# Self-Study: A Nanobody on an ErfK/YbiS/YcfS/YnhG Family Protein

Target, an ErfK/YbiS/YcfS/YnhG family protein from Clostridium: MSLTKEFLCSTGVNGKETPKGTFTVQNKGDWFYTDKYDQGGKYWVGFKGNYLFHSVPFDKEQKKIVDTTLGKPASHGCIRLKVDESKWVYDNVPIGSKVIVK

Starting nanobody: QVQLVESGGGLVQAGGSLRLSCTASGRTSSIGLMAWFRQAPGKEREFLATVFLESDKTYYMDSVKGRFTISRDKGKNTVYLQMDSLKPEDTAVYYCTAEEKNYPFERYWGQGTQVTVSS

Computed backbone of the complex, before any changes:
């Protein structure tokens, strides 16, 4: 087993922690938006319920990044990546892949 | 709202085959993918296979790859799971699911259909 890529990410803040464990990629898409946080994400990949890998968050119109934080907790539980790295995951990590969150 | 109705479950001997069907109704134009899950007694729900409705791309878990085939009927909102070479370990309730494009936060579930594989 060899390392293919390594990306800096941000996970959930205290009180909204990204779940730990072993999961399986079950779905993906190129965009989502949620009124709950007035945020969207590009190139999302789902691994547990509503928890996703996706880009740093965008506004509804997909024009502005609303939070550029990476490398420390910042989300409501999802795993945020740089836009181009989120696209890499979307393009290269197939549905059925194992996801280990430690 | 989307409603999902599964059919085709039953009792079958090991080595046999079954074909499950799932028909979606309601607000179906927004559906981006449909999938099959199963839950065996005492176990967690297990993802099996999915089909993306725009591209017709399919994906399978290794546990069923080569034995199970997901397909759909274009022009109808129906997906199928063809299950071949069935084993007693495949005994479970099988669920159909659907998700809207670009909204992964709600997954629709059918009521489930029982598959029992006797040895």
């Amino acid at each position: 087993m060899s390392l293919t890529k390594e990306f800096l990410c941000s996970t959930g803040v205290n009180g909204k922690e990204t779940p730990k464990g072993t999961f399986t990629v079950q779905n993906k898409g190129d965009w989502f938006y949620t009124d709950k946080y007035d945020q969207g994400g590009k190139y999302w990949v789902g691994f547990k319920g509503n928890y996703l890998f996706h880009s740093v968050p965008f506004d509804k119109e997909q024009k502005k990044i609303v939070d550029t934080t990476l490398g420390k907790p910042a989300s409501h539980g999802c795993i945020r990546l740089k836009v181009d790295e989120s696209k890499w995951v979307y393009d290269n990590v197939p549905i059925g892949s194992k996801v280990i969150v430690k | 709202q989307v409603q999902l109705v599964e059919s085709g479950g039953g009792l079958v001997q090991a080595g046999g085959s079954l074909r499950l069907s799932c028909t979606a109704s309601g607000r179906t134009s927004s559906i981006g993918l449909m999938a099959w899950f199963r839950q065996a007694p005492g176990k967690e729900r297990e993802f099996l296979a999915t089909v993306f409705l725009e591209s017709d791309k399919t994906y399978y878990m290794d546990s069923v790859k080569g034995r199970f085939t997901i397909s759909r009927d274009k022009g109808k909102n129906t997906v199928y799971l063809q299950m071949d070479s069935l084993k007693p370990e495949d005994t479970a309730v099988y669920y159909c699911t659907a998700e809207e494009k670009n909204y992964p936060f709600e997954r629709y579930w059918g009521q489930g259909t029982q598959v029992t594989v006797s040895s």

Residues are numbered sequentially along each chain shown, not by an antibody scheme. Everything here, structures and outcomes alike, is computed; nothing comes from a binding assay.

## The site

The target offers strands and loops with two characters. One part is greasy and aromatic: Phe32, Trp44 and Leu52, with Trp31 nearby. The other is more polar: Gln26, Asn27 and Lys28, beside Ile95 and Gly96.

In the starting model, the nanobody's CDR3 covers the greasy part with Pro104 and Phe105, while Asn102 lies against the target's Trp31. CDR1 (Leu33) and CDR2 (Thr50, Phe52, Tyr59) cover Asn27 and Ile95. From CDR3, Glu99 hydrogen-bonds to the target's Asn27 and Arg107 to its Gln26.

## CDR3 and CDR2 along the strands

What happens when two CDR3 residues change together, Asn102→Gly/Arg107→Val?

Prediction: binding is sharply diminished, and the starting design remains the current lead. Asn102 had rested on the target's Trp31, and Arg107 had hydrogen-bonded to its Gln26. The new model has no trustworthy placement, so its contacts cannot be read. A likely factor is that neither new side chain can form a hydrogen bond.

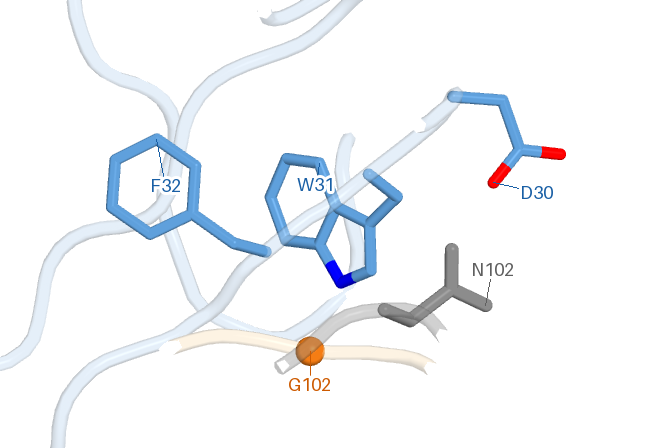
Close-up of Asn102→Gly, with the old side chain gray, the new one orange and the target's Asp30, Trp31 and Phe32 blue. Throughout, dashed lines are the polar contacts of just the one model drawn; only those that persist from model to model count as bonds in the text.

In CDR2, what does the single swap Tyr59→Gly do?

Prediction: it boosts binding by a large margin and becomes the current lead. Tyr59 had lain against the target's Ile95; Gly59 only grazes it. Nearby, the nanobody's Thr50 gives up Ile95, and its side chain now hydrogen-bonds to the backbone of the target's Gln26. Perhaps removing the bulky ring gives Thr50 room to do this.

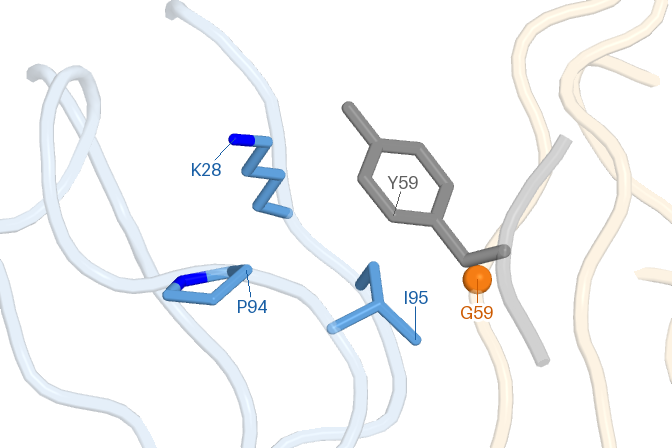
Close-up of Tyr59→Gly beside the target's Lys28, Pro94 and Ile95.

How does a triple swap in CDR2 and CDR3 fare: Thr50→Pro/Glu99→Phe/Asn102→Tyr?

Prediction: this design is far inferior by the score, so the lead stands. Pro50 returns to the target's Ile95, Phe99 keeps contact with Asn27 but not the hydrogen bond, and Tyr102 merely skims Trp31 and its neighbors. One plausible cost is that proline has no hydroxyl to replace Thr50's bond to Gln26, though the three swaps cannot be separated.

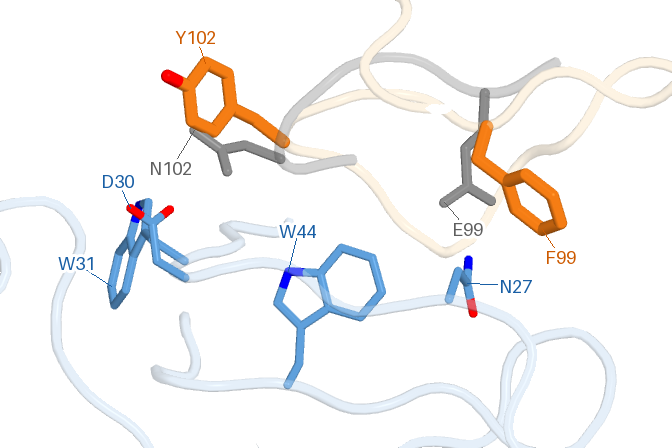
Close-up of Asn102→Tyr and Glu99→Phe near the target's Asn27, Asp30, Trp31 and Trp44.

Next, two CDR3 swaps: Tyr103→Arg/Arg107→Lys. Up or down?

Prediction: computed binding goes up, and this pair is carried forward as the current lead. Tyr103 had only brushed the target's Tyr33, and Arg103 holds no steady contact. Lys107 trades Arg107's bond with Gln26 for one to the backbone of the target's Gly49. These contacts do not clearly explain the gain.

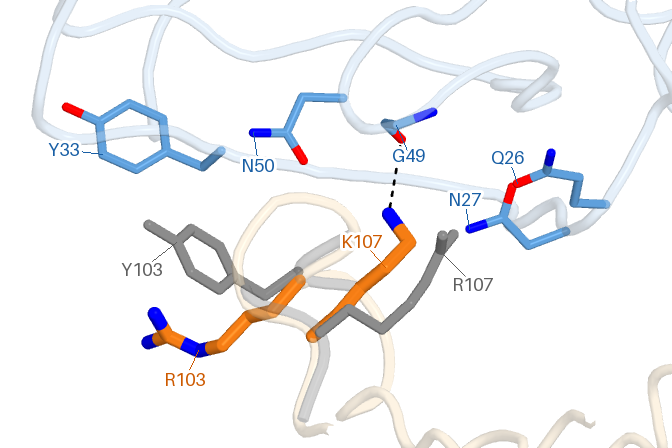
Close-up of Arg107→Lys and Tyr103→Arg near the target's Gln26, Asn27, Tyr33, Gly49 and Asn50.

## CDR1, the end of CDR3, and CDR2

Would a larger aromatic residue in CDR1, Leu33→Trp, help?

Prediction: the swap is damaging, and the lead is kept. Trp33 still lies on the target's Asn27, as Leu33 did. Around it, however, Thr50 turns from Gln26's backbone back to Ile95, and Glu99 no longer packs against Asn27. The added bulk may disturb these neighbors.

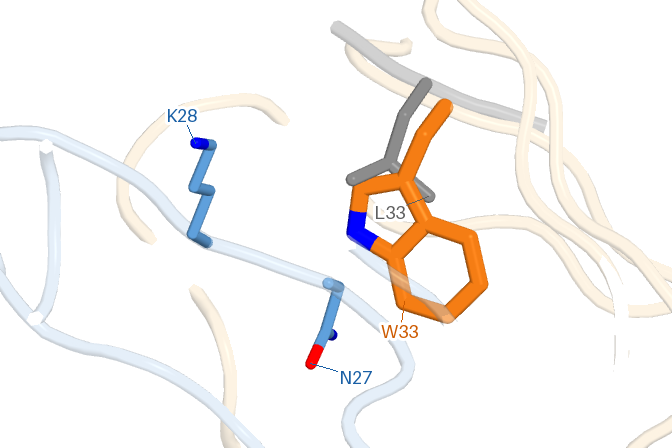
Close-up of Leu33→Trp beside the target's Asn27 and Lys28.

At the end of CDR3, does it matter which positive residue is present? Try Lys107→Arg.

Prediction: binding is essentially unchanged, and the lead keeps Lys107. Arginine bonds to the target's Gln26 where lysine had reached the backbone of Gly49. Both are positive and can hydrogen-bond, which may be why either serves. Since this design keeps Arg103 but restores Arg107, it also suggests that Tyr103→Arg accounts for the previous gain.

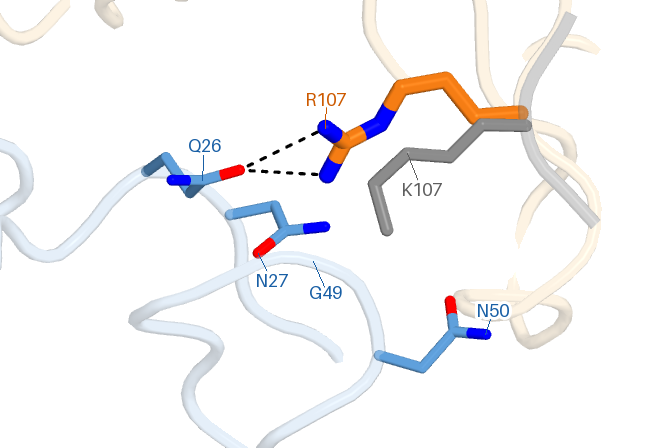
Close-up of Lys107→Arg near the target's Gln26, Asn27, Gly49 and Asn50.

In CDR2, what follows from Phe52→Trp?

Prediction: binding is reduced, so the swap is not adopted. Trp52 itself gains: beyond Phe52's contacts with the target's Lys28 and Ile95, it reaches Asn27 and hydrogen-bonds to Lys28's backbone. Yet Leu33 loses Asn27, Phe47 loses Thr24, and Thr50 loses its bond to Gln26. The larger ring may crowd out contacts worth more than its own.

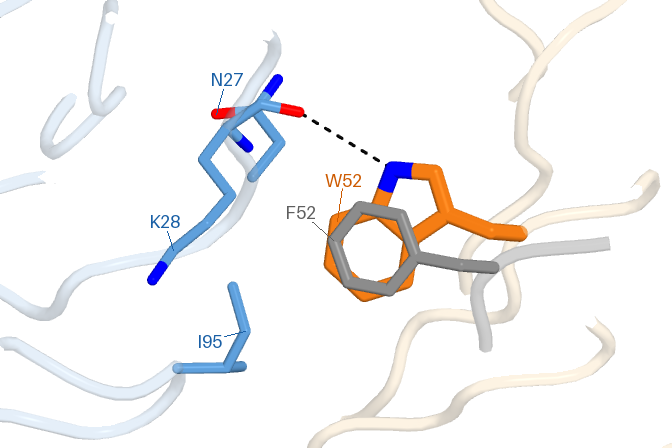
Close-up of Phe52→Trp beside the target's Asn27, Lys28 and Ile95.

## The CDR3 tip and its surroundings

Can a branched aliphatic residue stand in at the tip, Phe105→Ile?

Prediction: the design is inferior by the score, and Phe105 stays in the lead. Ile105 keeps the target's Phe32, Thr34 and Asn50, and its backbone bonds to Asn50, but it loses Leu52, as does neighboring Pro104. Arg103 gains a salt bridge with Asp35, which does not offset the loss. Isoleucine lacks the flat aromatic face that suits this greasy patch.

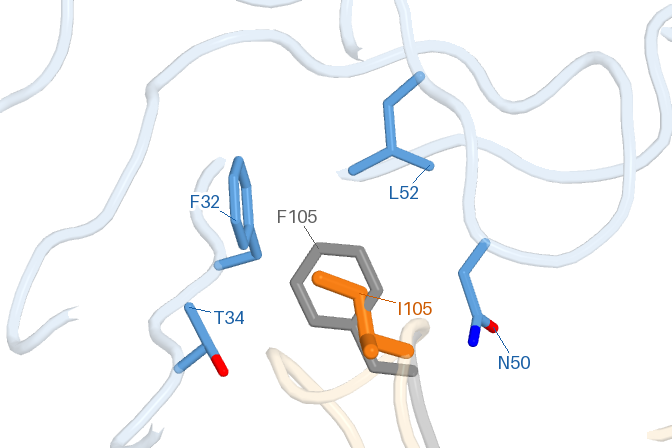
Close-up of Phe105→Ile near the target's Phe32, Thr34, Asn50 and Leu52.

What if CDR2 and CDR3 change at once: Thr50→Ile/Phe105→Leu/Lys107→Asn?

Prediction: computed binding goes down steeply; the lead is unaffected. No reliable placement emerges, leaving the new contacts unknown. At stake were Thr50's bond to Gln26, Phe105's greasy contacts and Lys107's bond to Gly49. Isoleucine cannot make a side-chain hydrogen bond, which may contribute, but the blame cannot be divided.

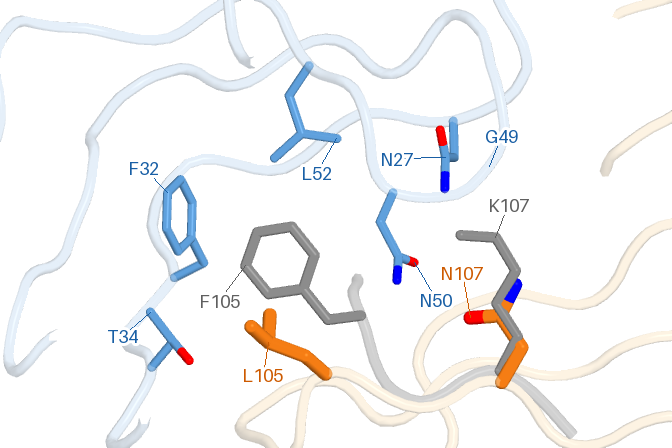
Close-up of Phe105→Leu and Lys107→Asn, laid onto the earlier design's pose, with the target's Asn27, Phe32, Thr34, Gly49, Asn50 and Leu52.

How about Phe52→Trp in CDR2 with two methionines in CDR3, Asn102→Met/Pro104→Met?

Prediction: the combination is severely damaging, and the lead holds. Pro104 had covered the target's Phe32, Trp44 and Leu52, and Asn102 its Trp31; the variant's own pose is too uncertain to interpret. Phe52→Trp alone already lowers the prediction. Flexible methionine in place of rigid proline may add to the harm.

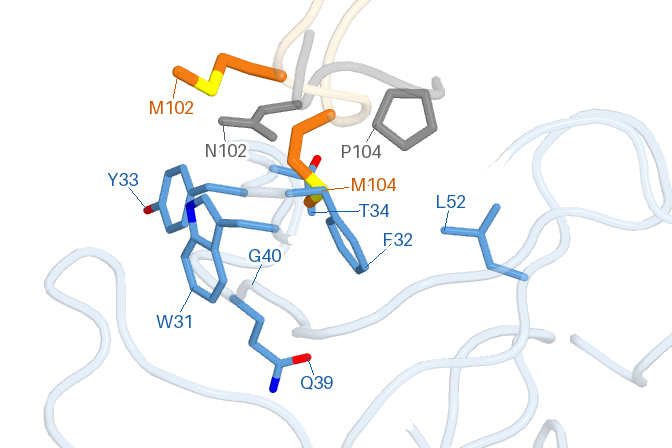
Close-up of Pro104→Met and Asn102→Met, laid onto the earlier design's pose, with the target's Trp31, Phe32, Tyr33, Thr34, Gln39, Gly40 and Leu52.

Suppose the CDR3 tip is trimmed: Asn102→Val/Pro104→Ala/Phe105→Val.

Prediction: binding is greatly diminished, and nothing is carried forward. The lead's contacts with Trp31, Phe32, Trp44 and Leu52 on the target can no longer be placed with confidence. The smaller side chains at 104 and 105 probably cover less of the greasy surface, though no single swap can be blamed.

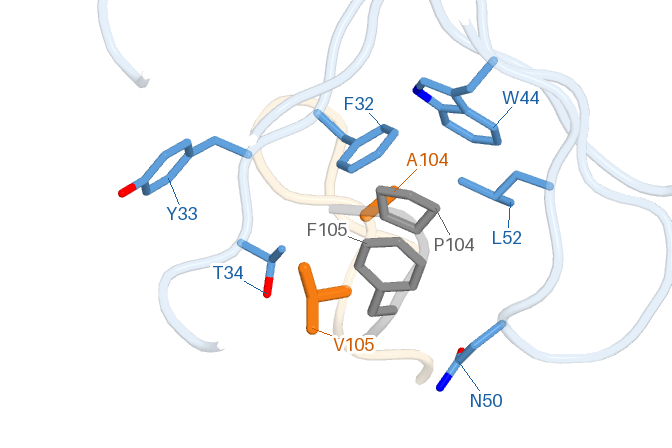
Close-up of Pro104→Ala and Phe105→Val, laid onto the earlier design's pose, with the target's Phe32, Tyr33, Thr34, Trp44, Asn50 and Leu52.

What does a negative charge do at the tip, Phe105→Asp?

Prediction: predicted binding is reduced, and the lead remains. Phe105 had lain across the target's Phe32, Thr34, Asn50 and Leu52; Asp105 only grazes Thr34 and Asn50. A small charged group is a poor match for a greasy, aromatic patch.

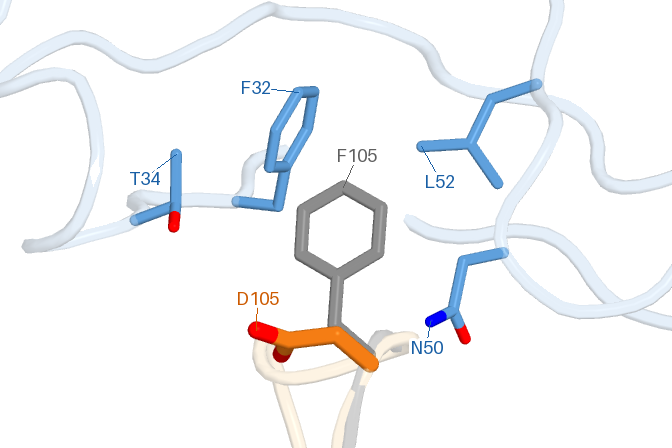
Close-up of Phe105→Asp near the target's Phe32, Thr34, Asn50 and Leu52.

Now keep an aromatic ring at 105 but alter its neighbor: Pro104→Arg/Phe105→Tyr.

Prediction: this pair is strongly disadvantageous, so the lead does not change. Again the model gives no dependable pose. Arginine's charge likely fits poorly where Pro104 had met Phe32, Trp44 and Leu52, but Tyr105's share is unresolved.

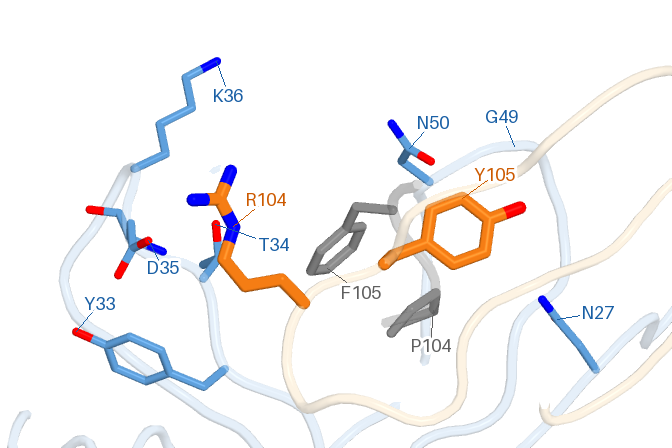
Close-up of Phe105→Tyr and Pro104→Arg, laid onto the earlier design's pose, with the target's Asn27, Tyr33, Thr34, Asp35, Lys36, Gly49 and Asn50.

And a pair spanning CDR1 and CDR3, Leu33→Tyr/Pro104→Ile?

Prediction: the design scores far below the lead, which stays in place. Leu33 had rested on the target's Asn27 and Pro104 on its greasy patch; neither replacement can be placed securely. Isoleucine is still nonpolar, so polarity at 104 does not explain the drop, and the contacts offer no clear reason.

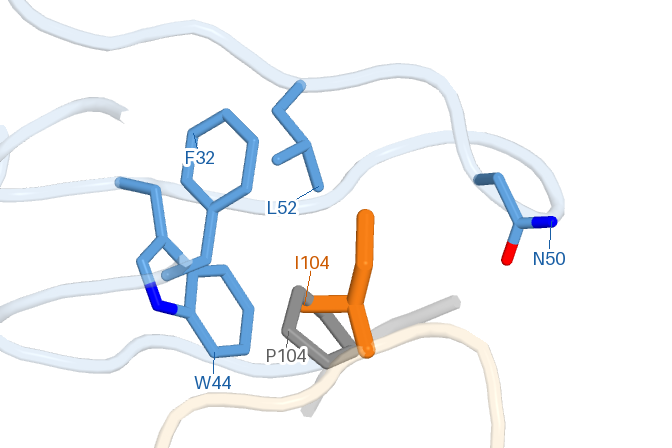
Close-up of Pro104→Ile near the target's Phe32, Trp44, Asn50 and Leu52.

## Where the three loops meet Asn27 and Ile95

What if one residue changes in each loop: Leu33→Trp/Phe52→Asp/Glu99→Leu?

Prediction: the trio is advantageous and becomes the current lead. Trp33 now covers the target's Asn27, Lys28 and Ile95 and bonds to Lys28's backbone. Asp52 has no steady contact, and Leu99 keeps Asn27 without Glu99's hydrogen bond. Elsewhere, Asp62 forms a salt bridge with the target's Lys98. Trp33 alone was damaging earlier; perhaps the smaller Asp52 leaves it room, but the credit belongs to the trio.

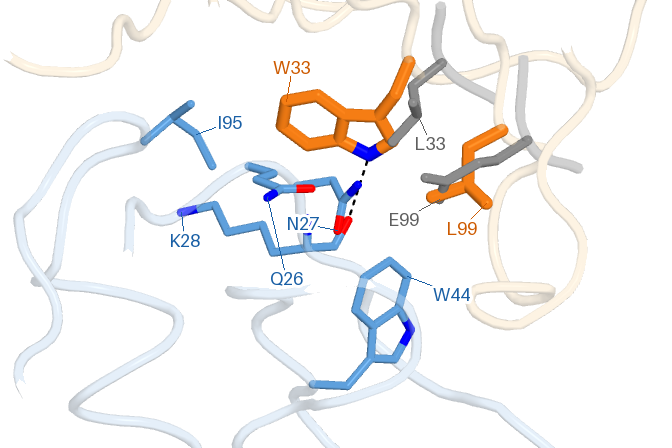
Close-up of Leu33→Trp and Glu99→Leu near the target's Gln26, Asn27, Lys28, Trp44 and Ile95.

Does a greasy side chain suit position 59? Consider Gly59→Leu/Lys107→Arg.

Prediction: binding is diminished, and the lead keeps Gly59 and Lys107. Leu59 packs against the target's Thr24 and Gly96, which Gly59 did not. In exchange, Thr50 loses its bond to Gln26 and Phe47 loses Thr24. The added bulk at 59 may unsettle these neighbors.

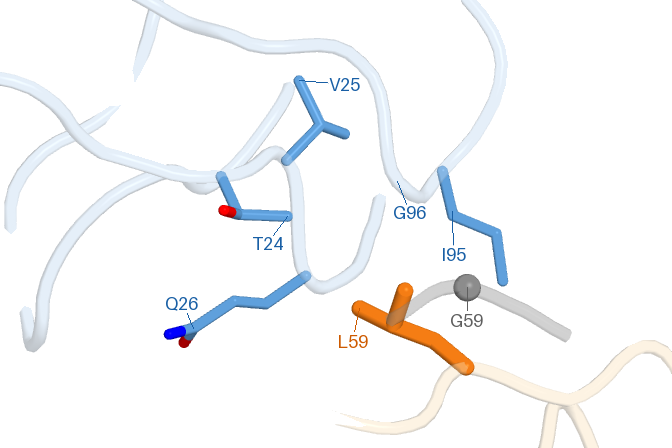
Close-up of Gly59→Leu near the target's Thr24, Val25, Gln26, Ile95 and Gly96.

And a polar version in CDR2, with the same CDR3 change: Thr58→Asn/Gly59→Asp/Lys107→Arg?

Prediction: computed binding goes down, and the lead is retained. Asp59 lies against the target's Ile95 and Arg107 bonds to Gln26, but Thr50's bond to Gln26 and Asp62's salt bridge with Lys98 both disappear. A charged side chain is poorly matched to greasy Ile95, which may contribute.

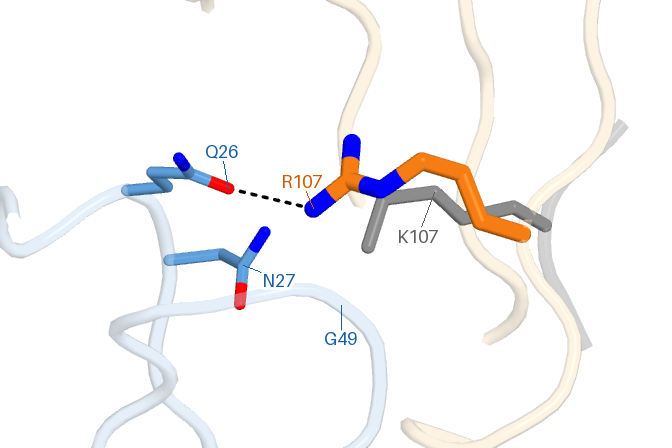
Close-up of Lys107→Arg near the target's Gln26, Asn27 and Gly49.

## The best design

The last lead, carrying Leu33→Trp, Phe52→Asp, Tyr59→Gly, Glu99→Leu, Tyr103→Arg and Arg107→Lys, is predicted to be far superior to the start.

Best design: QVQLVESGGGLVQAGGSLRLSCTASGRTSSIGWMAWFRQAPGKEREFLATVDLESDKTGYMDSVKGRFTISRDKGKNTVYLQMDSLKPEDTAVYYCTALEKNRPFEKYWGQGTQVTVSS

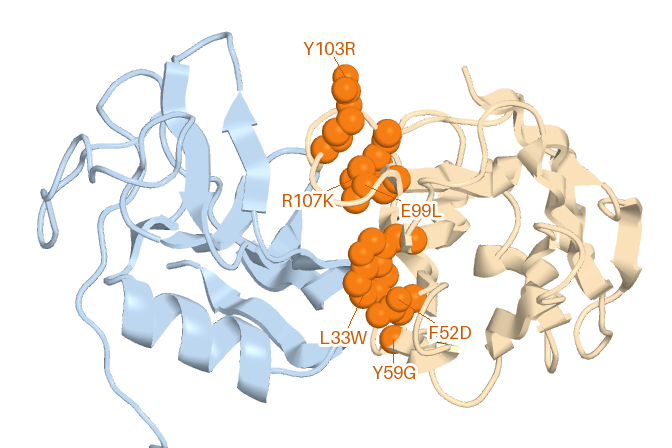
The whole final complex, with the target pale blue, the binder pale orange and the side chains that differ from the start shown as orange spheres.

## What this target wants from a binder

The predictions favor a rigid, greasy CDR3 tip against the target's Phe32, Trp44 and Leu52. Phe105 is the best-supported part: isoleucine and aspartate each reduce predicted binding on their own. Pro104 also looks worth keeping, though its replacements were only ever tried alongside other swaps. The same caution applies to Asn102.

At position 59, they favor glycine. Tyrosine is clearly worse, and leucine and aspartate also do worse, though in combinations. At position 50, threonine can hydrogen-bond to Gln26's backbone; proline and isoleucine cannot, and both appear only in much weaker combinations.

Trp33 is best treated as part of a set with Asp52 and Leu99, since tryptophan at 33 or at 52 alone lowers the prediction. Arg103 is favored without a clear contact to explain it. At 107, lysine and arginine look interchangeable when compared directly. Acids facing the target's lysines, Glu44 with Lys48 and Asp62 with Lys98, fit by charge, but neither was tested by a swap.

Above all, the predictions advise against putting charge into the greasy patch, or adding bulk near Ile95 without checking what its neighbors lose.